Student: The target is a recombinase domain-containing protein from Acidobacteriota: MSKRTERERQAIQGPVDTTQIQKRADSGWRMVAVEWEREVDAEAPVREEPPFGMRLEPETASLELNPNEWQALILMMDMTVQEGPYWTIAEELNRRGYRTRNGDPWTPISVFQMLPRLIELGPRIFATDEWKKRRQQLHHAGD

The starting nanobody, numbered sequentially, is: QVQLQESGGGLVQAGGSLRLSCAASGNLDSRSVRGWYRQAPGKEREFVAAILWDGGTVYADSVKGRFTISRDNAKNTVYLQMNSLKPEDTAVYYCASILNGYWGQGTQVTVSS

Here is the predicted structure of the unmutated complex.
């Protein structure tokens, strides 16, 4: 016969009271999670995972291109501009061994969701006149 | 019609430096996205560094801080300065015009301990 685990979630009302936490521990409970929230200025930066293709530089916390991901975005852009269907793009990414950040295969939906990133990266990658053409083609594909 | 030619490889002791060059011939814009890849025996080809149209650079984590990619637009040449070389940097180094799919023939870099 194995023992089973009980779990209890308790919202904290007001200041943290360490004596109540200690009483729980003395009664055999083990704290397994603490969630914190705070109010921030509505204009303050939202703390999120970096967009695919980007990462935070460890020392400055500024965004930089992710060396493991950026080539997938370039391949997606090249194939989207050639008017390939999203399922064809997903299949080719997967065939070449590219995966999403979570390690999942690409799907037509996840490729479509990258379109804003492709538009954002274009000026860094293409000549100005080539970018104008590719941007117009991406807008048609997104619309 | 574009040809990429690497040069500057060789044998060097650990801690040493080498500078690779990649000259492009043919009709290729000198600001096109260029990069360096490397392949050690028995391993897959891996990304090393790239220089983008806007002059921005991307480095693999294994070389960041030690390698520097740069370009000379007048010569249509991209360089890879490799400092603080380690034996694990031993590989054939290839330059590429990434979006156009042109590859050089490769140059051997061997770092002895």

Tutor: Every structure here, and every gain, loss or tie in binding, is computed rather than measured.

Student: The binder's Asp54, in CDR2, lies against the target's Arg124 and forms a salt bridge with it. Does D54F raise, lower or preserve binding?

Tutor: The prediction is that it lowers it. The design has no reliable pose, probably because phenylalanine cannot pair with arginine's charge.

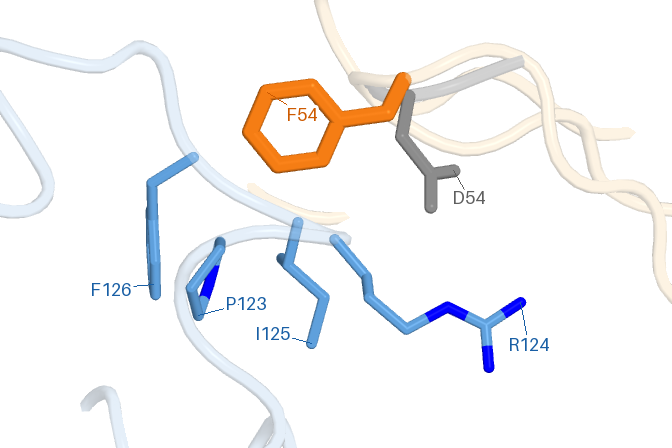
D54F overlaid on the earlier pose near the target's Arg124, with the old side chain gray, the new one orange and target residues blue. Throughout, dashed lines are the polar contacts of just the one model drawn; the text counts only contacts that most of the models share.

Student: Leu52, also in CDR2, rests on the target's Arg124. I wonder whether L52D makes a weaker binder.

Tutor: Yes, it is predicted to be weaker, and its placement is uncertain. Aspartate might seem a partner for arginine, but this spot may need nonpolar contact.

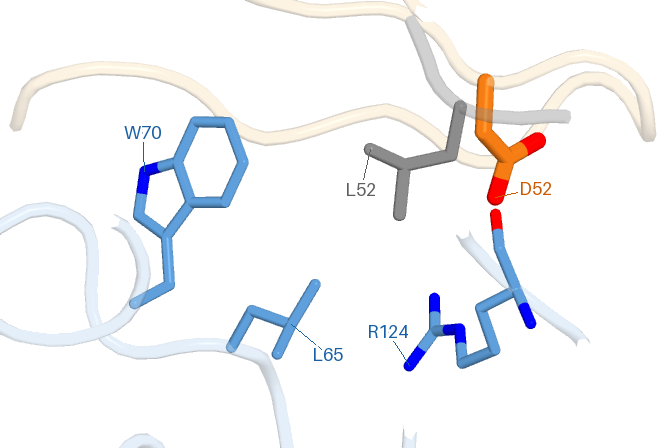
L52D overlaid on the earlier pose, beside the target's Leu65, Trp70 and Arg124.

Student: Val58 in CDR2 touches the target's Leu65, Pro67 and Trp70. Is V58I favourable or unfavourable?

Tutor: Unfavourable, as modelled, with no dependable binding position. Isoleucine adds just one carbon, so space may be tight.

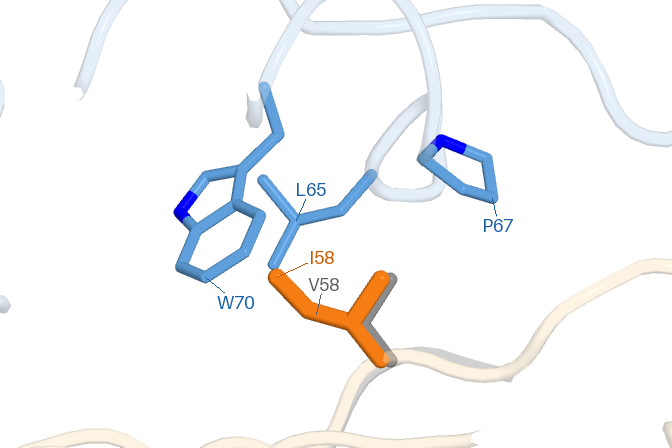
V58I with the target's Leu65, Pro67 and Trp70.

Student: Leu99 in CDR3 meets the target's Ile74, Ile125 and Phe126. Does L99P leave binding intact?

Tutor: No, it is expected to impair binding, and no clear pose emerges. Proline probably reaches less of this hydrophobic patch and may distort the loop.

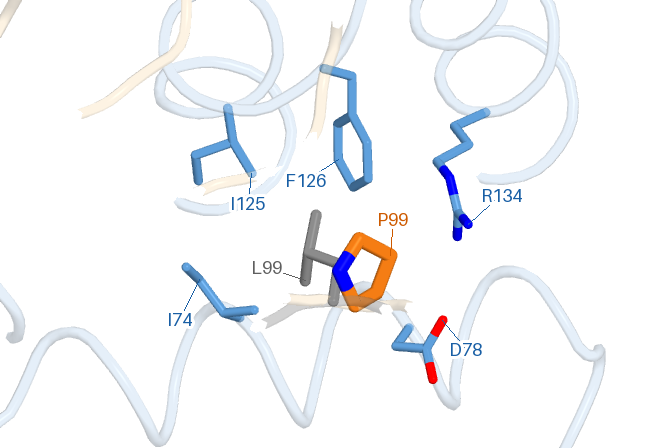
L99P overlaid on the earlier pose, near the target's Ile74, Ile125 and Phe126.

Student: Trp53 in CDR2 makes a backbone-to-backbone hydrogen bond with the target's Arg124 and covers Ile125, Phe126 and Ala127. Which way does W53D move binding?

Tutor: Down, by prediction, leaving the docking uncertain. A short, negative side chain probably covers those nonpolar residues poorly.

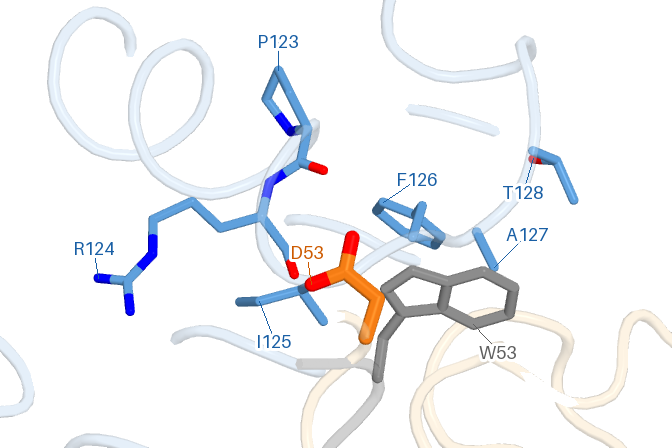
W53D beside the target's Arg124, Ile125, Phe126 and Ala127.

Student: Back at the binder's Leu52, against the target's Arg124, would L52F weaken binding?

Tutor: Yes, the computed binding is weaker, without a trustworthy pose. Phenylalanine is hydrophobic too, so shape presumably matters as well.

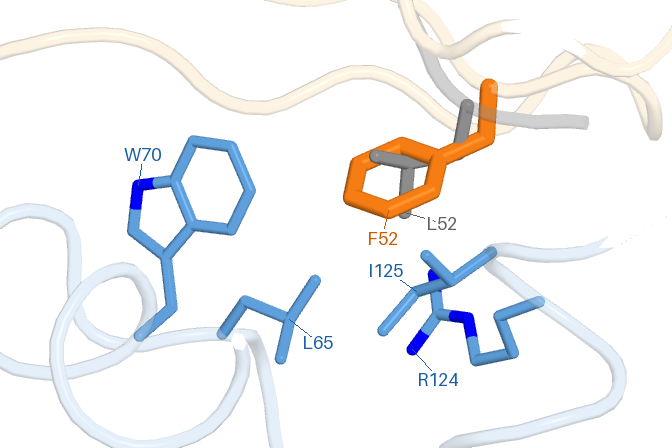
L52F overlaid on the earlier pose, among the target's Leu65, Trp70, Arg124 and Ile125.

Student: How would you class V58Y, where the binder's valine meets the target's Leu65, Pro67 and Trp70?

Tutor: As unfavourable in the prediction. The complex is poorly defined, and a bulky ring may crowd a site that suits valine.

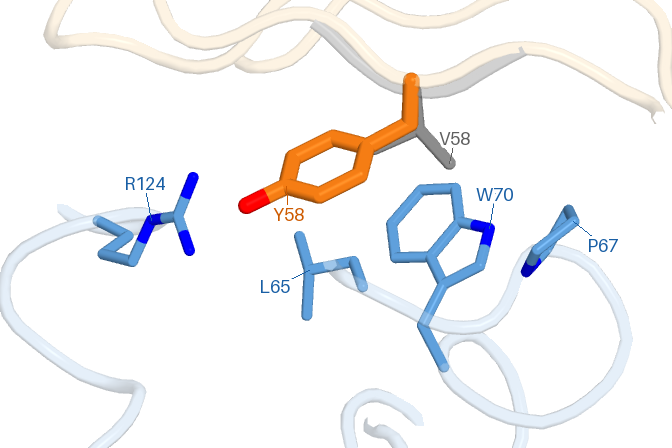
V58Y overlaid on the earlier pose, near the target's Leu65, Pro67 and Trp70.

Student: Does binding survive D54N, replacing the binder's salt-bridge partner for the target's Arg124?

Tutor: It is predicted to suffer, again with no settled pose. Asparagine is nearly aspartate's shape but neutral, which points to the charge as important.

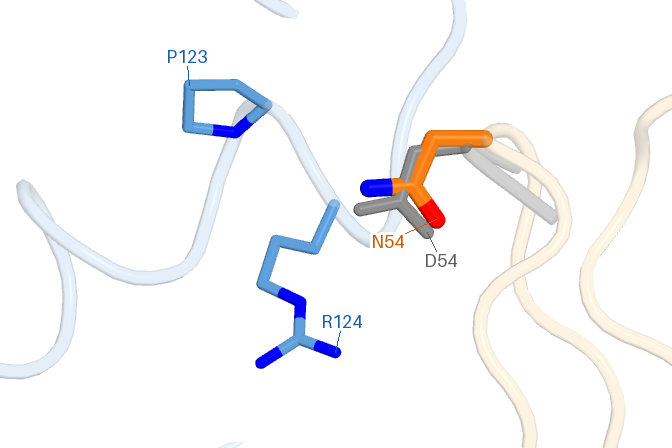
D54N overlaid on the earlier pose, beside the target's Pro123 and Arg124.

Student: Does L52R, replacing the binder's leucine against the target's Arg124, raise, lower or preserve binding?

Tutor: It lowers predicted binding, and the nanobody cannot be placed with confidence. The two positive charges may repel. The starting design remains the running best.

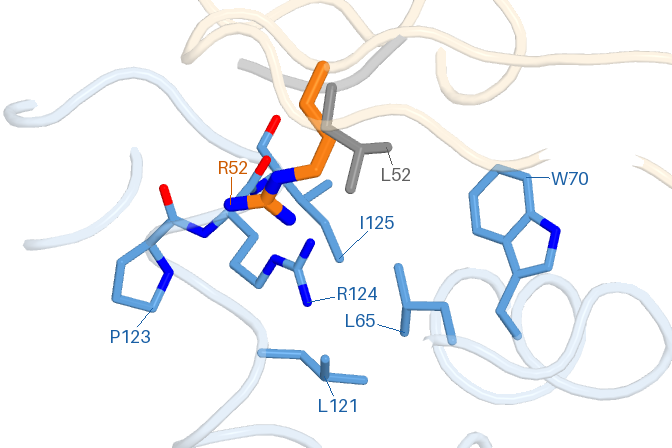
L52R overlaid on the earlier pose, near the target's Leu65, Trp70 and Arg124.

Student: The binder's Leu99 contacts the target's Ile74, Ile125 and Phe126. Might L99F make a weaker binder?

Tutor: Not weaker; far stronger, in fact, by prediction. Phe99 keeps those contacts and also reaches the target's Met77 and Asp78, so the ring probably fills this largely hydrophobic patch better. Elsewhere, the binder's Phe47 loses touch with the target's Pro67, and the binder's Ile98 with the target's Trp70. This design becomes the running best.

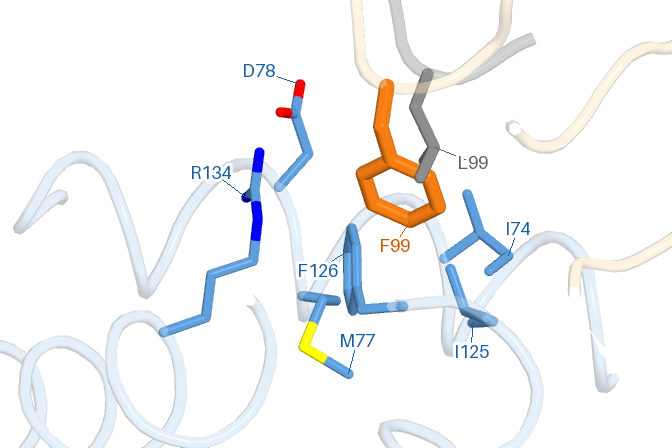
L99F with the target's Ile74, Met77, Asp78, Ile125 and Phe126.

Student: Val33 in CDR1 touches the target's Ile125. With Phe99 retained, is V33L favourable or unfavourable?

Tutor: Favourable, as computed. Leu33 holds Ile125 and adds the target's Trp70, its extra length apparently bridging the two hydrophobic residues. The running best now carries V33L+L99F.

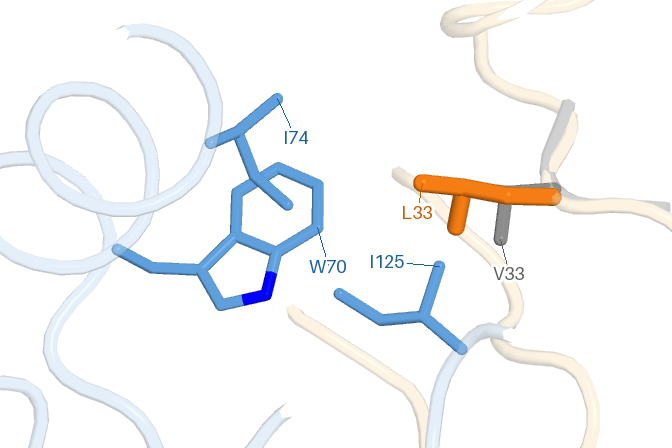
V33L with the target's Trp70, Ile74 and Ile125.

Student: In that design, the binder's Asp54 has a backbone hydrogen bond with the target's Arg124, besides the packing and salt bridge. Does D54Q leave binding intact?

Tutor: No, predicted binding falls sharply. Gln54 still touches Arg124, but both the salt bridge and the hydrogen bond disappear. As with phenylalanine and asparagine, the missing charge is the likely cause.

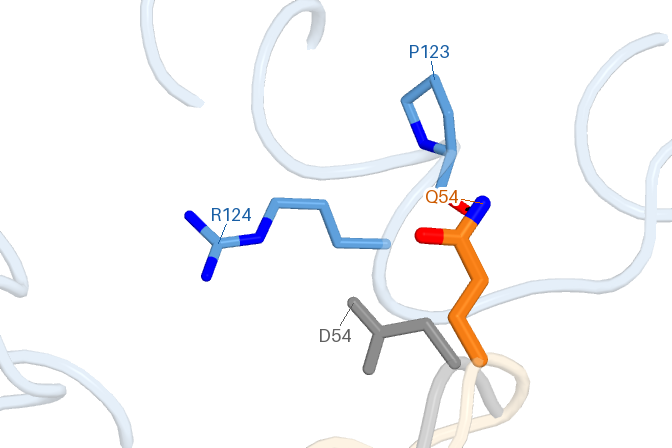
D54Q beside the target's Pro123 and Arg124.

Student: The binder's Trp53 still bonds to the target's Arg124 backbone and lies over Ile125, Phe126 and Ala127. What does W53L do to binding?

Tutor: It roughly preserves it in the prediction. Leu53 keeps all those contacts, suggesting that an aromatic ring is unnecessary. The running best stays unchanged, with Trp53.

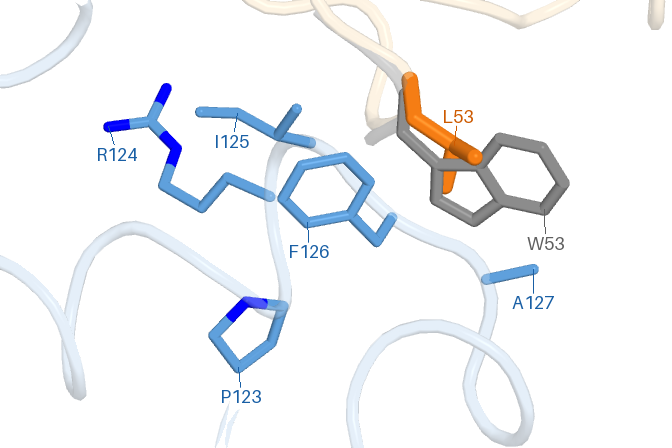
W53L with the target's Arg124, Ile125, Phe126 and Ala127.

Student: The binder's Leu52 now touches the target's Leu65 and Trp70 as well as Arg124. Would L52Q give a weaker binder?

Tutor: Yes, much weaker as modelled, with no convincing pose. A polar amide probably suits these hydrophobic neighbours badly. With aspartate, phenylalanine and arginine also losing, the site seems to want both leucine's shape and its nonpolar character.

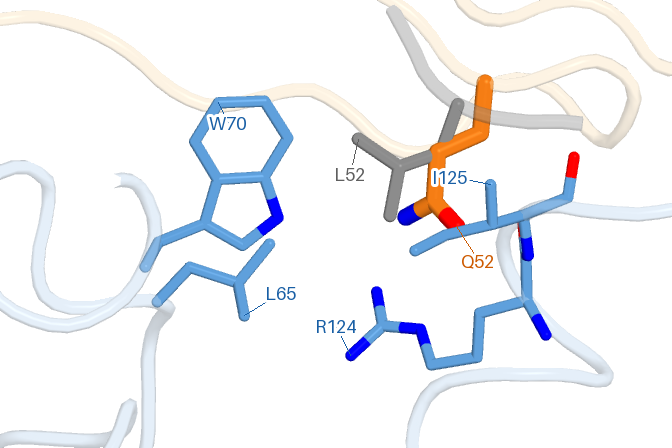
L52Q overlaid on the earlier pose, among the target's Leu65, Trp70, Arg124 and Ile125.

Student: The binder's Trp53 engages the target's Arg124 through Ala127, while Asn100 in CDR3 has no lasting contact. Is W53R+N100Q favourable or unfavourable?

Tutor: Favourable, by prediction, and it becomes the running best. Arg53 keeps the backbone bond and the same packing, perhaps through its long aliphatic stem, while Gln100 makes no persistent contact either. The contacts do not explain the gain, and neither replacement can be credited alone.

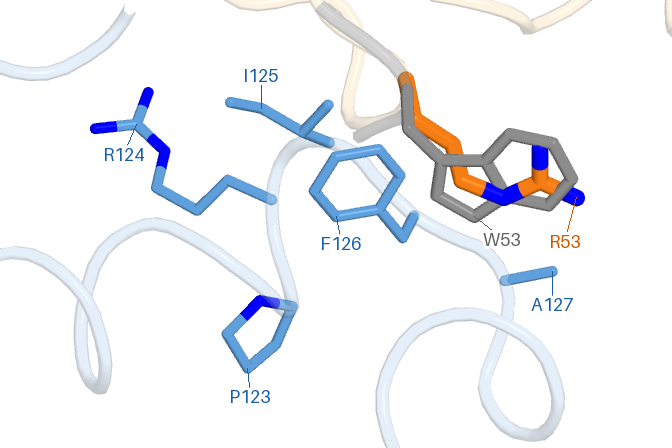
W53R beside the target's Arg124, Ile125, Phe126 and Ala127.

Student: Which design is best overall?

Tutor: The one carrying V33L+W53R+L99F+N100Q, which has a confidently modelled interface and is predicted to bind far better than the start: QVQLQESGGGLVQAGGSLRLSCAASGNLDSRSLRGWYRQAPGKEREFVAAILRDGGTVYADSVKGRFTISRDNAKNTVYLQMNSLKPEDTAVYYCASIFQGYWGQGTQVTVSS

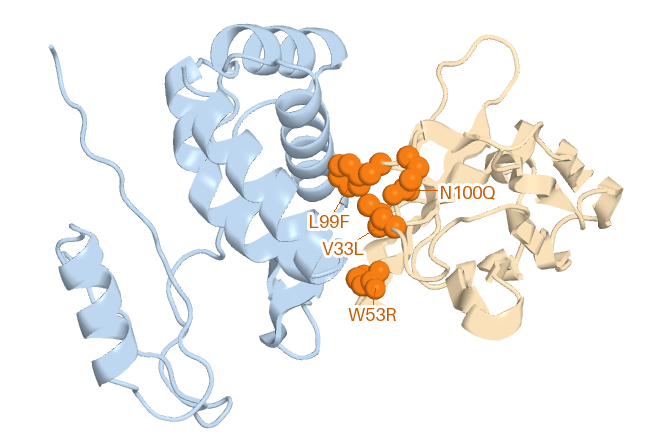
The final complex, with the target pale blue, the binder pale orange and side chains that differ from the start as orange spheres.

Student: What does this target want from a binder?

Tutor: The predictions favor well-fitted hydrophobic side chains, anchored by a charge pair. On the binder, that means phenylalanine at 99 for the patch around the target's Ile74, Met77, Ile125 and Phe126, and leucine at 33 to span the target's Trp70 and Ile125. They favor keeping the binder's Leu52 and Val58 against the target's Leu65 and Trp70, and its Asp54 paired with the target's Arg124.

Binder position 53 bonds through its backbone and accepts tryptophan, leucine or, alongside Gln100, arginine. The framework also makes contacts, though none is varied here: Phe47 against the target's Trp70, and salt bridges from Asp61 and Lys64 to the target's Arg55 and Glu64, respectively.

In the binder, the predictions argue against neutral residues at 54, polar, charged or aromatic ones at 52, larger ones at 58, aspartate at 53 and proline at 99.